Researcher: Which surface does this nanobody cover on its target, a helix-turn-helix family protein from Pseudomonadota?

The target sequence is MLIKQFGLAVRQLREGRGWSQERLAEAADLNRSFIGEIERGVATPSLLTIEKLAGALGIGLAGLMERCELALAE

The starting nanobody is EVQLVESGGGLVQPGGSLRLSCAASGGTIGNDNMGWFRQAPGKEREFVAAIYPRLRFTAYADSVKGRFTISADNSKNTAYLQMNSLKPEDTAVYYCAKILPGSGYDWGQGTLVTVSS

Co-folded model of the target and the binder:
């Protein structure tokens, strides 16, 4: 549940920037396929991975975690 | 399908302000994620600002932080971009977008902003 909510928040934040998964991967210094797994809720990111994503998306680590609790249902 | 119409663009002196509007028709913007993008001549379209109502968050490109503010007014079915302290580098066609799931976008037609002495 939390993993899927996190993936949804990351995807929404990326899409709002008009970014592809490749662009987010480049900005976060992460593998593109790993971004895809994270967004689909099938990978459990480490704290370091979460920090890299937060920085790339222009949000703090704590802010990203707070946003994932607010993630939208489709 | 929602249709988006931008307005409020124009010619303004450096240091001036403009407020862009993005009026939706054929549907509501509700809790939809909305964004503003811009394209200067000879450049790729770039991100400016986004609003994520369900995440209770707004995002900005570094180049506009502190100067631009994105907002939405559901009663008027309109998203806004308040642009302050405008610089010549802000000259571009500004596009409003509804951000669709799966990296789809409904784009407006664009409104020209020119910042020049």
């Amino acid at each position: 549940m939390l993993i899927k909510q996190f993936g949804l928040a990351v995807r929404q934040l990326r899409e709002g920037r008009g970014w592809s998964q490749e662009r987010l991967a480049e900005a976060a210094d992460l593998n593109r396929s790993f971004i895809g797994e994270i967004e689909r809720g099938v990978a459990t990111p480490s704290l370091l991975t979460i920090e890299k994503l937060a920085g790339a998306l222009g949000i703090g680590l704590a802010g990203l975690m707070e946003r994932c609790e607010l993630a939208l249902a489709e | 399908e929602v249709q988006l119409v931008e307005s409020g663009g124009g010619l303004v002196q450096p240091g001036g302000s403009l407020r862009l509007s993005c009026a939706a028709s054929g549907g509501t913007i509700g809790n939809d994620n909305m964004g503003w993008f811009r394209q200067a001549p000879g450049k790729e379209r770039e991100f400016v600002a986004a609003i994520y109502p369900r995440l209770r968050f707004t995002a900005y490109a570094d180049s506009v932080k502190g100067r631009f503010t994105i907002s939405a007014d559901n009663s008027k079915n309109t998203a806004y971009l308040q642009m302050n302290s405008l610089k010549p580098e802000d000259t571009a066609v500004y596009y409003c977008a509804k951000i669709l799931p799966g990296s789809g976008y409904d784009w407006g037609q664009g409104t020209l902003v020119t910042v020049s002495s």

Modeller: It covers the end of a helix and the following loop, target Q12 to G18, plus a patch formed by I59, R67, L70 and A71. Nanobody numbering is sequential along the chain. Every structure and binding outcome here is computed, with nothing measured.

Researcher: How does a mutant with R54V, R56E and L100R fare? In CDR2, R54 grazes target L70 and R56 rests against it; in CDR3, L100 brushes target E15.

Modeller: It is far less likely to bind, by the model, and has no reliable pose. No single edit can be blamed, so the start remains the working design.

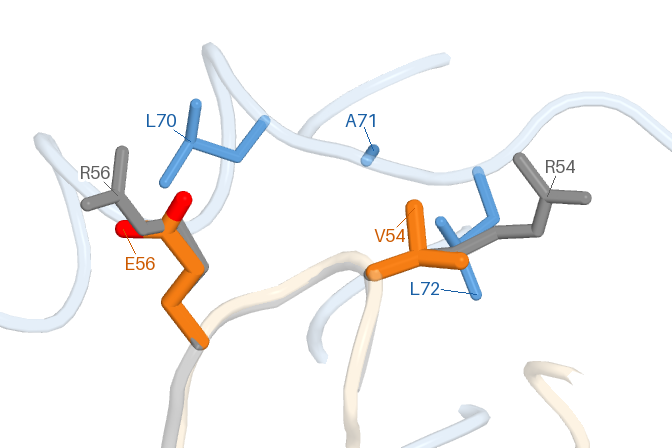
R54V and R56E overlaid on the earlier pose near target L70, A71 and L72, with old side chains gray, new ones orange and target residues blue. Here and below, any dashes link polar atoms that lie close in one sampled model; only those that persist from model to model count as bonds in the text.

Researcher: What about N33S in CDR1? N33 hydrogen-bonds to target Q12.

Modeller: Predicted affinity is much lower, with no dependable placement. Serine may be too short to replace the amide's bond.

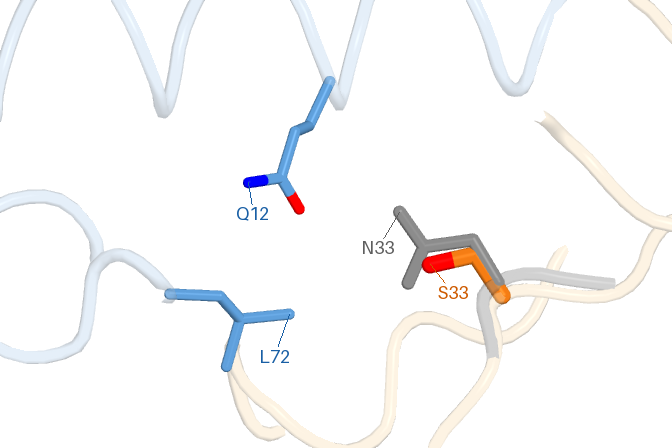
N33S overlaid on the earlier pose, with target Q12 and L72.

Researcher: And R56Y, where the arginine lies against target L70?

Modeller: That is predicted to destabilize the complex greatly, leaving the pose uncertain. A rigid ring may fit poorly where a flexible chain lay, or the positive charge may matter.

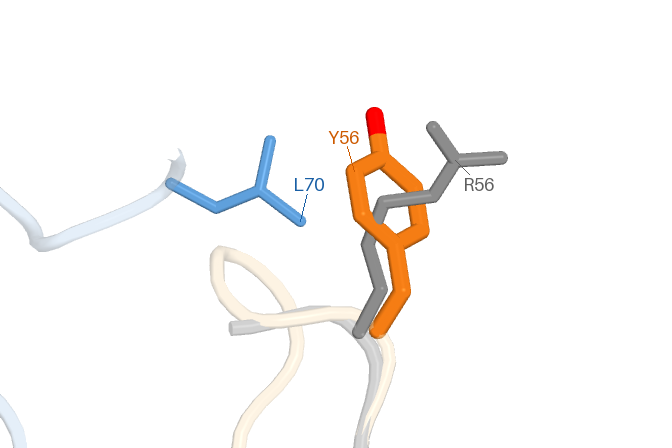
R56Y overlaid on the earlier pose, beside target L70.

Researcher: Take Y52D, I99V and Y105P together. Y52 in CDR2 packs against target Q12, L13 and G16 and bonds to L13's backbone. In CDR3, I99 touches target E15 and G16, while Y105 touches E15 and G18 and bonds to E15's backbone.

Modeller: This mutant is a poorer predicted binder, without a trustworthy pose. Each edit shrinks a contacting side chain, so lost packing is plausible.

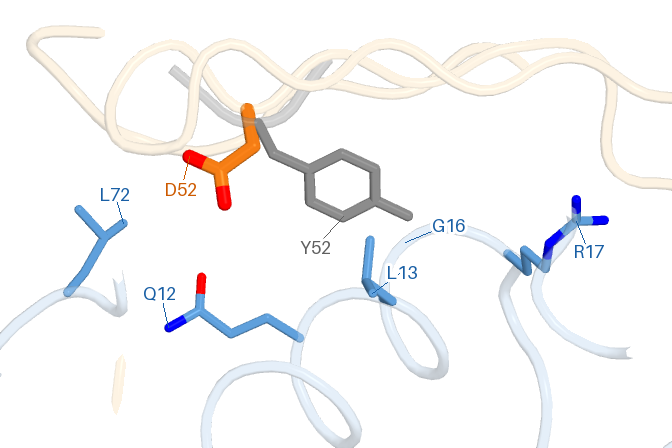
Y52D overlaid on the earlier pose, with target Q12, L13, G16 and R17.

Researcher: What does Y52D do alone, replacing that ring over target Q12, L13 and G16?

Modeller: Predicted affinity drops steeply, and no pose is convincing. Aspartate probably leaves a gap and puts charge against nonpolar surface. Why the triple mutant suffers less is unexplained.

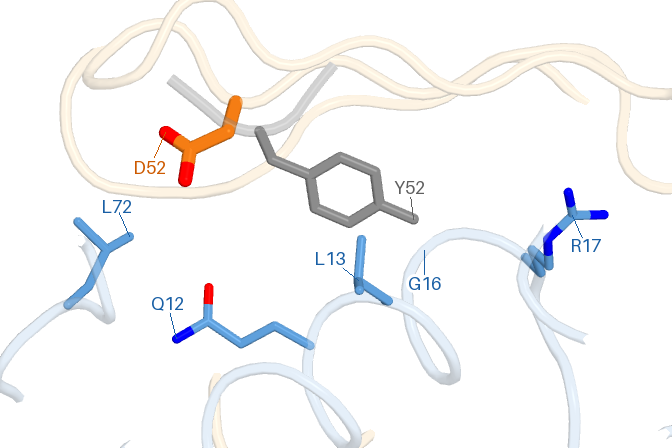
Y52D alone, overlaid on the earlier pose by target Q12, L13, G16 and R17.

Researcher: How about F57Y in CDR2? F57 sits against target L13, I59 and R67.

Modeller: It is more likely to bind, by the model, and becomes the working design. Tyrosine keeps the same partners. Its hydroxyl might suit the patch's polar edge, but no new bond explains the gain.

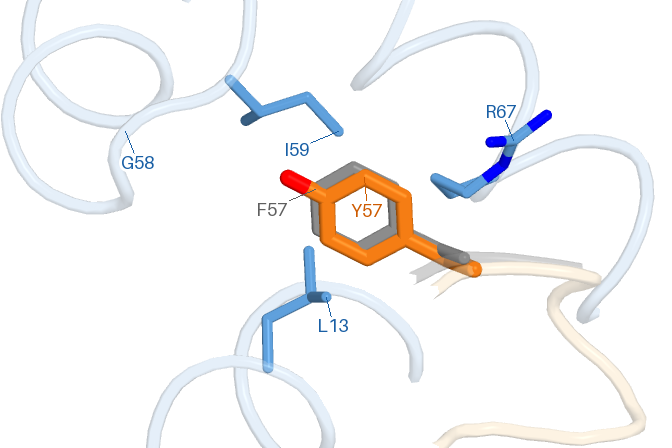
F57Y with target L13, G58, I59 and R67.

Researcher: Suppose we add R56T, S103M and Y105V. R56 touches target L70, S103 in CDR3 hydrogen-bonds to target R14 and E15, and Y105 bonds to E15's backbone.

Modeller: The result is a much poorer predicted binder that cannot be placed reliably. Methionine and valine lack hydroxyls, so lost polar contacts may contribute, as may shortening residue 56.

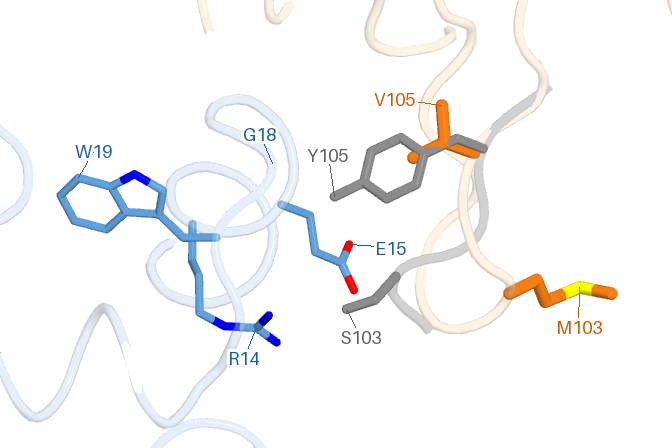
S103M and Y105V overlaid on the earlier pose, with target R14, E15, G18 and W19.

Researcher: What does N33S do with Y57 present? N33 still bonds to target Q12.

Modeller: Predicted affinity is again far lower. Serine makes no lasting target contact, supporting the idea that asparagine's reach matters.

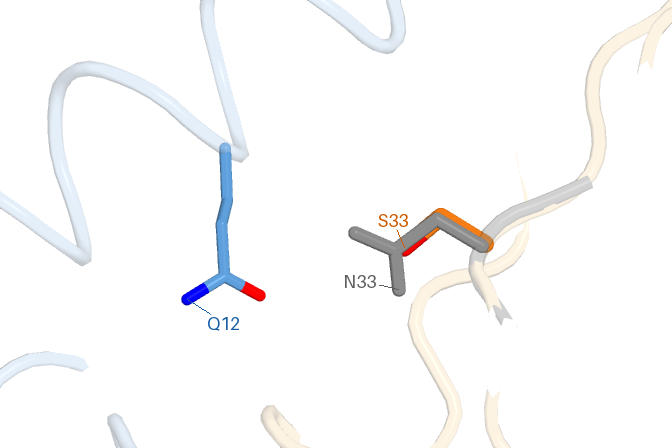
N33S beside target Q12.

Researcher: And R54W, at the residue that only skims target L70?

Modeller: It is predicted to destabilize the complex severely, and the pose is doubtful. The bulky indole may be hard to accommodate, though the contacts don't establish that.

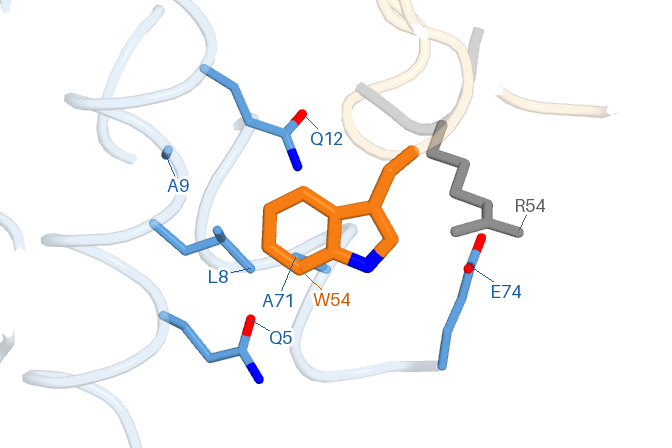
R54W with target residues including L8, Q12, A71 and E74.

Researcher: What of Y52E? The tyrosine covers target Q12, L13 and G16 and bonds to L13's backbone.

Modeller: By the model, it is much less likely to bind, with no settled pose. Glutamate is longer than aspartate, but presumably just as poor a substitute for a flat ring.

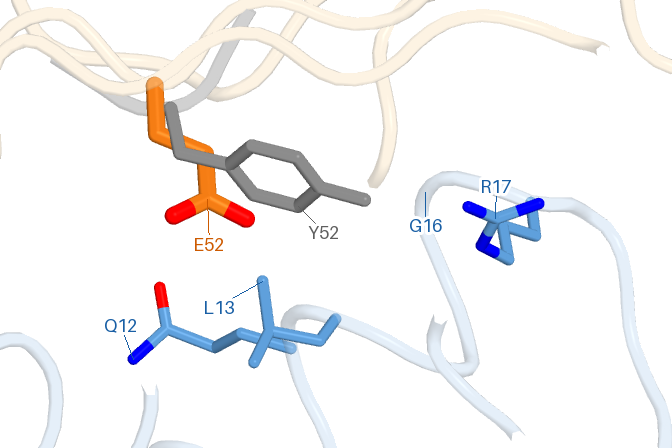
Y52E overlaid on the earlier pose, with target Q12, L13, G16 and R17.

Researcher: Consider Y52F, R54I and S103N. Y52 has those same contacts, R54 grazes target L70, and S103 bonds to target R14 and E15.

Modeller: Predicted affinity is higher, and all three enter the working design. F52 keeps the packing without the bond to L13, suggesting the ring matters more than the hydroxyl. I54 still only grazes L70. N103 bonds to R14, holds E15 through a backbone bond and newly reaches the backbone of target W19. That reach may help, but no edit can be credited separately.

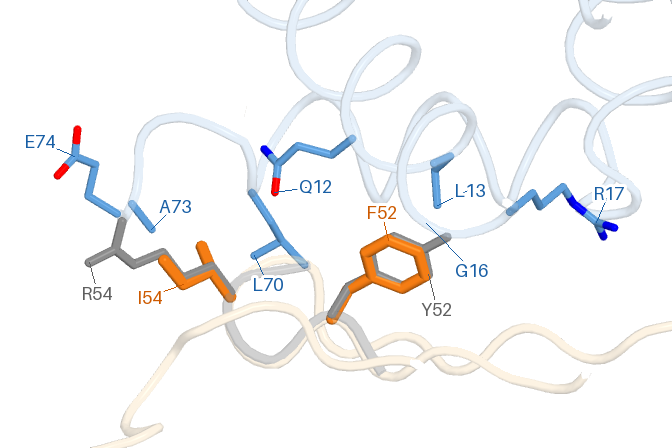
Y52F and R54I, with target residues including Q12, L13, G16 and L70.

Researcher: What happens with L100E? The leucine has only a glancing contact with target E15.

Modeller: It is a far poorer predicted binder, lacking a credible pose. Repulsion from E15 or a disturbed CDR3 shape is possible; so slight a contact explains little.

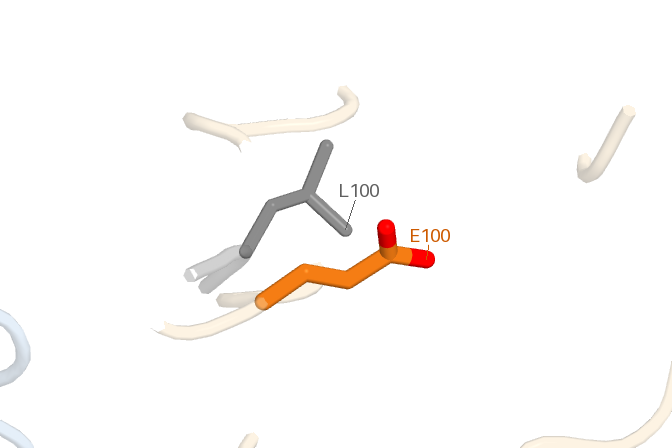
L100E, with no target residue close enough to be drawn.

Researcher: And Y105H? Y105 bonds to the backbone of target E15 and leans on G18.

Modeller: Predicted affinity is lower, so tyrosine stays. Histidine keeps the bond but loses the G18 packing, and nanobody N103 loses its bonds to target R14 and E15. The larger ring may help position the loop.

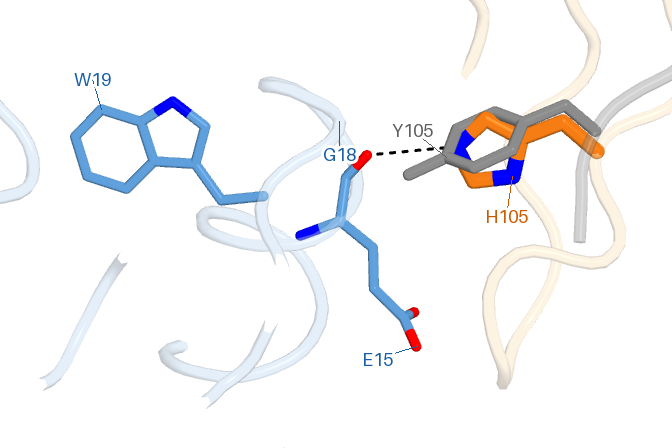
Y105H with target E15, G18 and W19.

Researcher: How does D32S in CDR1 fare? D32 has no consistent target contact.

Modeller: It is predicted to stabilize the complex and joins the working design. Serine has no regular partner either, so contacts don't explain this. Removing the charge might act indirectly.

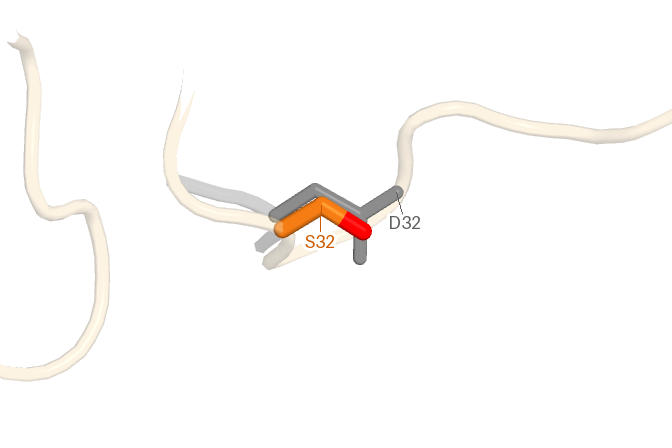
D32S, with no target residue near enough to be shown.

Researcher: Take L55G, Y57W and Y105P. L55 in CDR2 nestles against target Q12, L13, R67, L70 and A71, with a backbone bond to R67. Y57 touches target L13, I59 and R67, and Y105 bonds to E15's backbone.

Modeller: This mutant is far less likely to bind, by the model, and its placement is unreliable. Glycine removes a well-packed side chain, tryptophan adds bulk and proline restricts the backbone; any could be responsible.

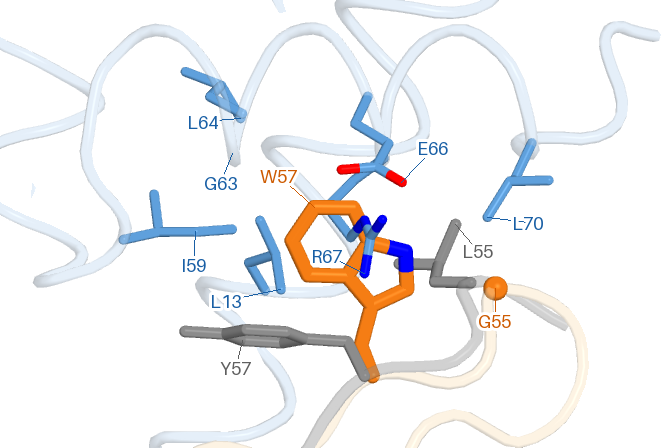
L55G and Y57W overlaid on the earlier pose, with target residues including L13, I59, R67 and L70.

Researcher: What about N33T, at the asparagine bonded to target Q12?

Modeller: It is a poorer predicted binder. Threonine loses that bond and just brushes target G16. Nanobody I99 loses its G16 packing, while Y57 gains a bond to the backbone of target G58. Like serine, threonine seems too short.

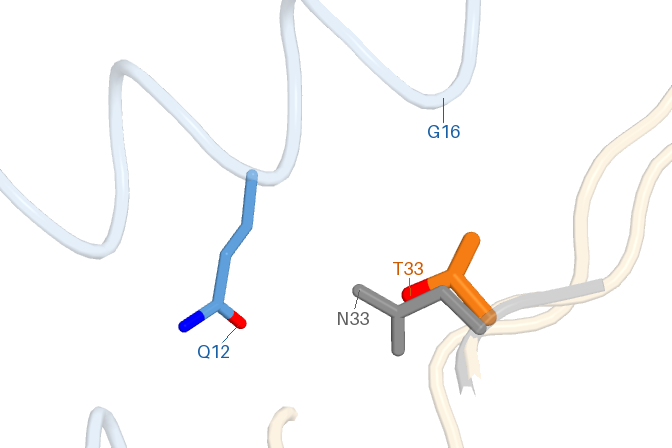
N33T with target Q12 and G16.

Researcher: And F52Y, Y57F and N103G? F52 covers target Q12, L13 and G16; Y57 touches target L13, I59 and R67; N103 bonds to target R14, E15 and W19.

Modeller: Predicted affinity is much lower. Both rings keep their packing, and Y52 regains its bond to L13. G103 retains only the backbone bond to E15, which nanobody G102 no longer bonds to. A weakened CDR3 network is plausible, but Y57F also undoes an earlier gain.

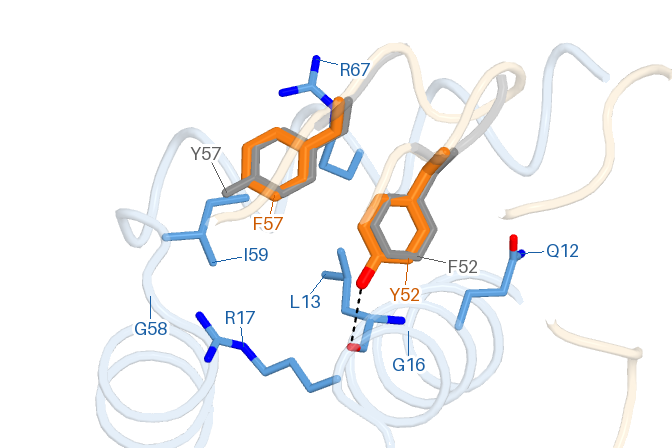
F52Y and Y57F, with target residues including Q12, L13, G16, I59 and R67.

Researcher: Which design is best overall?

Modeller: The one carrying D32S, Y52F, R54I, F57Y and S103N. It is a far better predicted binder than the start, with a confidently modelled interface in which I54 packs against target L72.

Its sequence is EVQLVESGGGLVQPGGSLRLSCAASGGTIGNSNMGWFRQAPGKEREFVAAIFPILRYTAYADSVKGRFTISADNSKNTAYLQMNSLKPEDTAVYYCAKILPGNGYDWGQGTLVTVSS

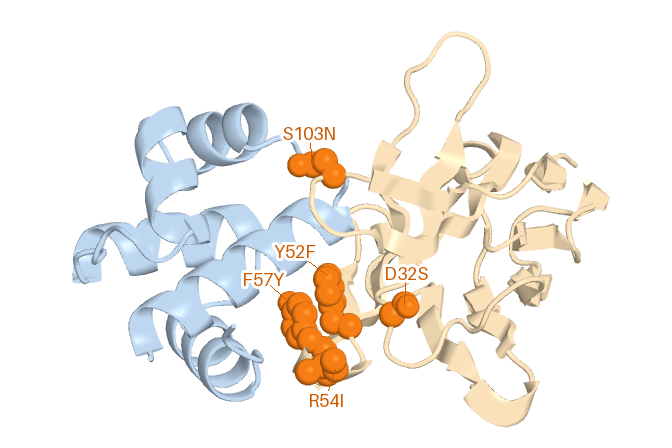
The final complex, with the target pale blue, the nanobody pale orange and side chains that differ from the start as orange spheres.

Researcher: What does this target want from a binder?

Modeller: The predictions favor an aromatic ring at nanobody position 52 over target Q12, L13 and G16, and tyrosine at 57 against target L13, I59 and R67. The best design also uses L55 and R56 against target R67 and L70, while framework F37 and F47, with A50 and I99, cover target E15 to G18. These packing residues are mostly untested individually.

For polar contacts, the predictions favor asparagine at 33 to reach target Q12, and a CDR3 whose G102, N103 and Y105 hydrogen-bond around target R14, E15 and W19. Serine is preferred to aspartate at 32. They argue against acidic residues at 52 or 100, shorter side chains at 33, tryptophan at 54, tyrosine at 56 and histidine at 105.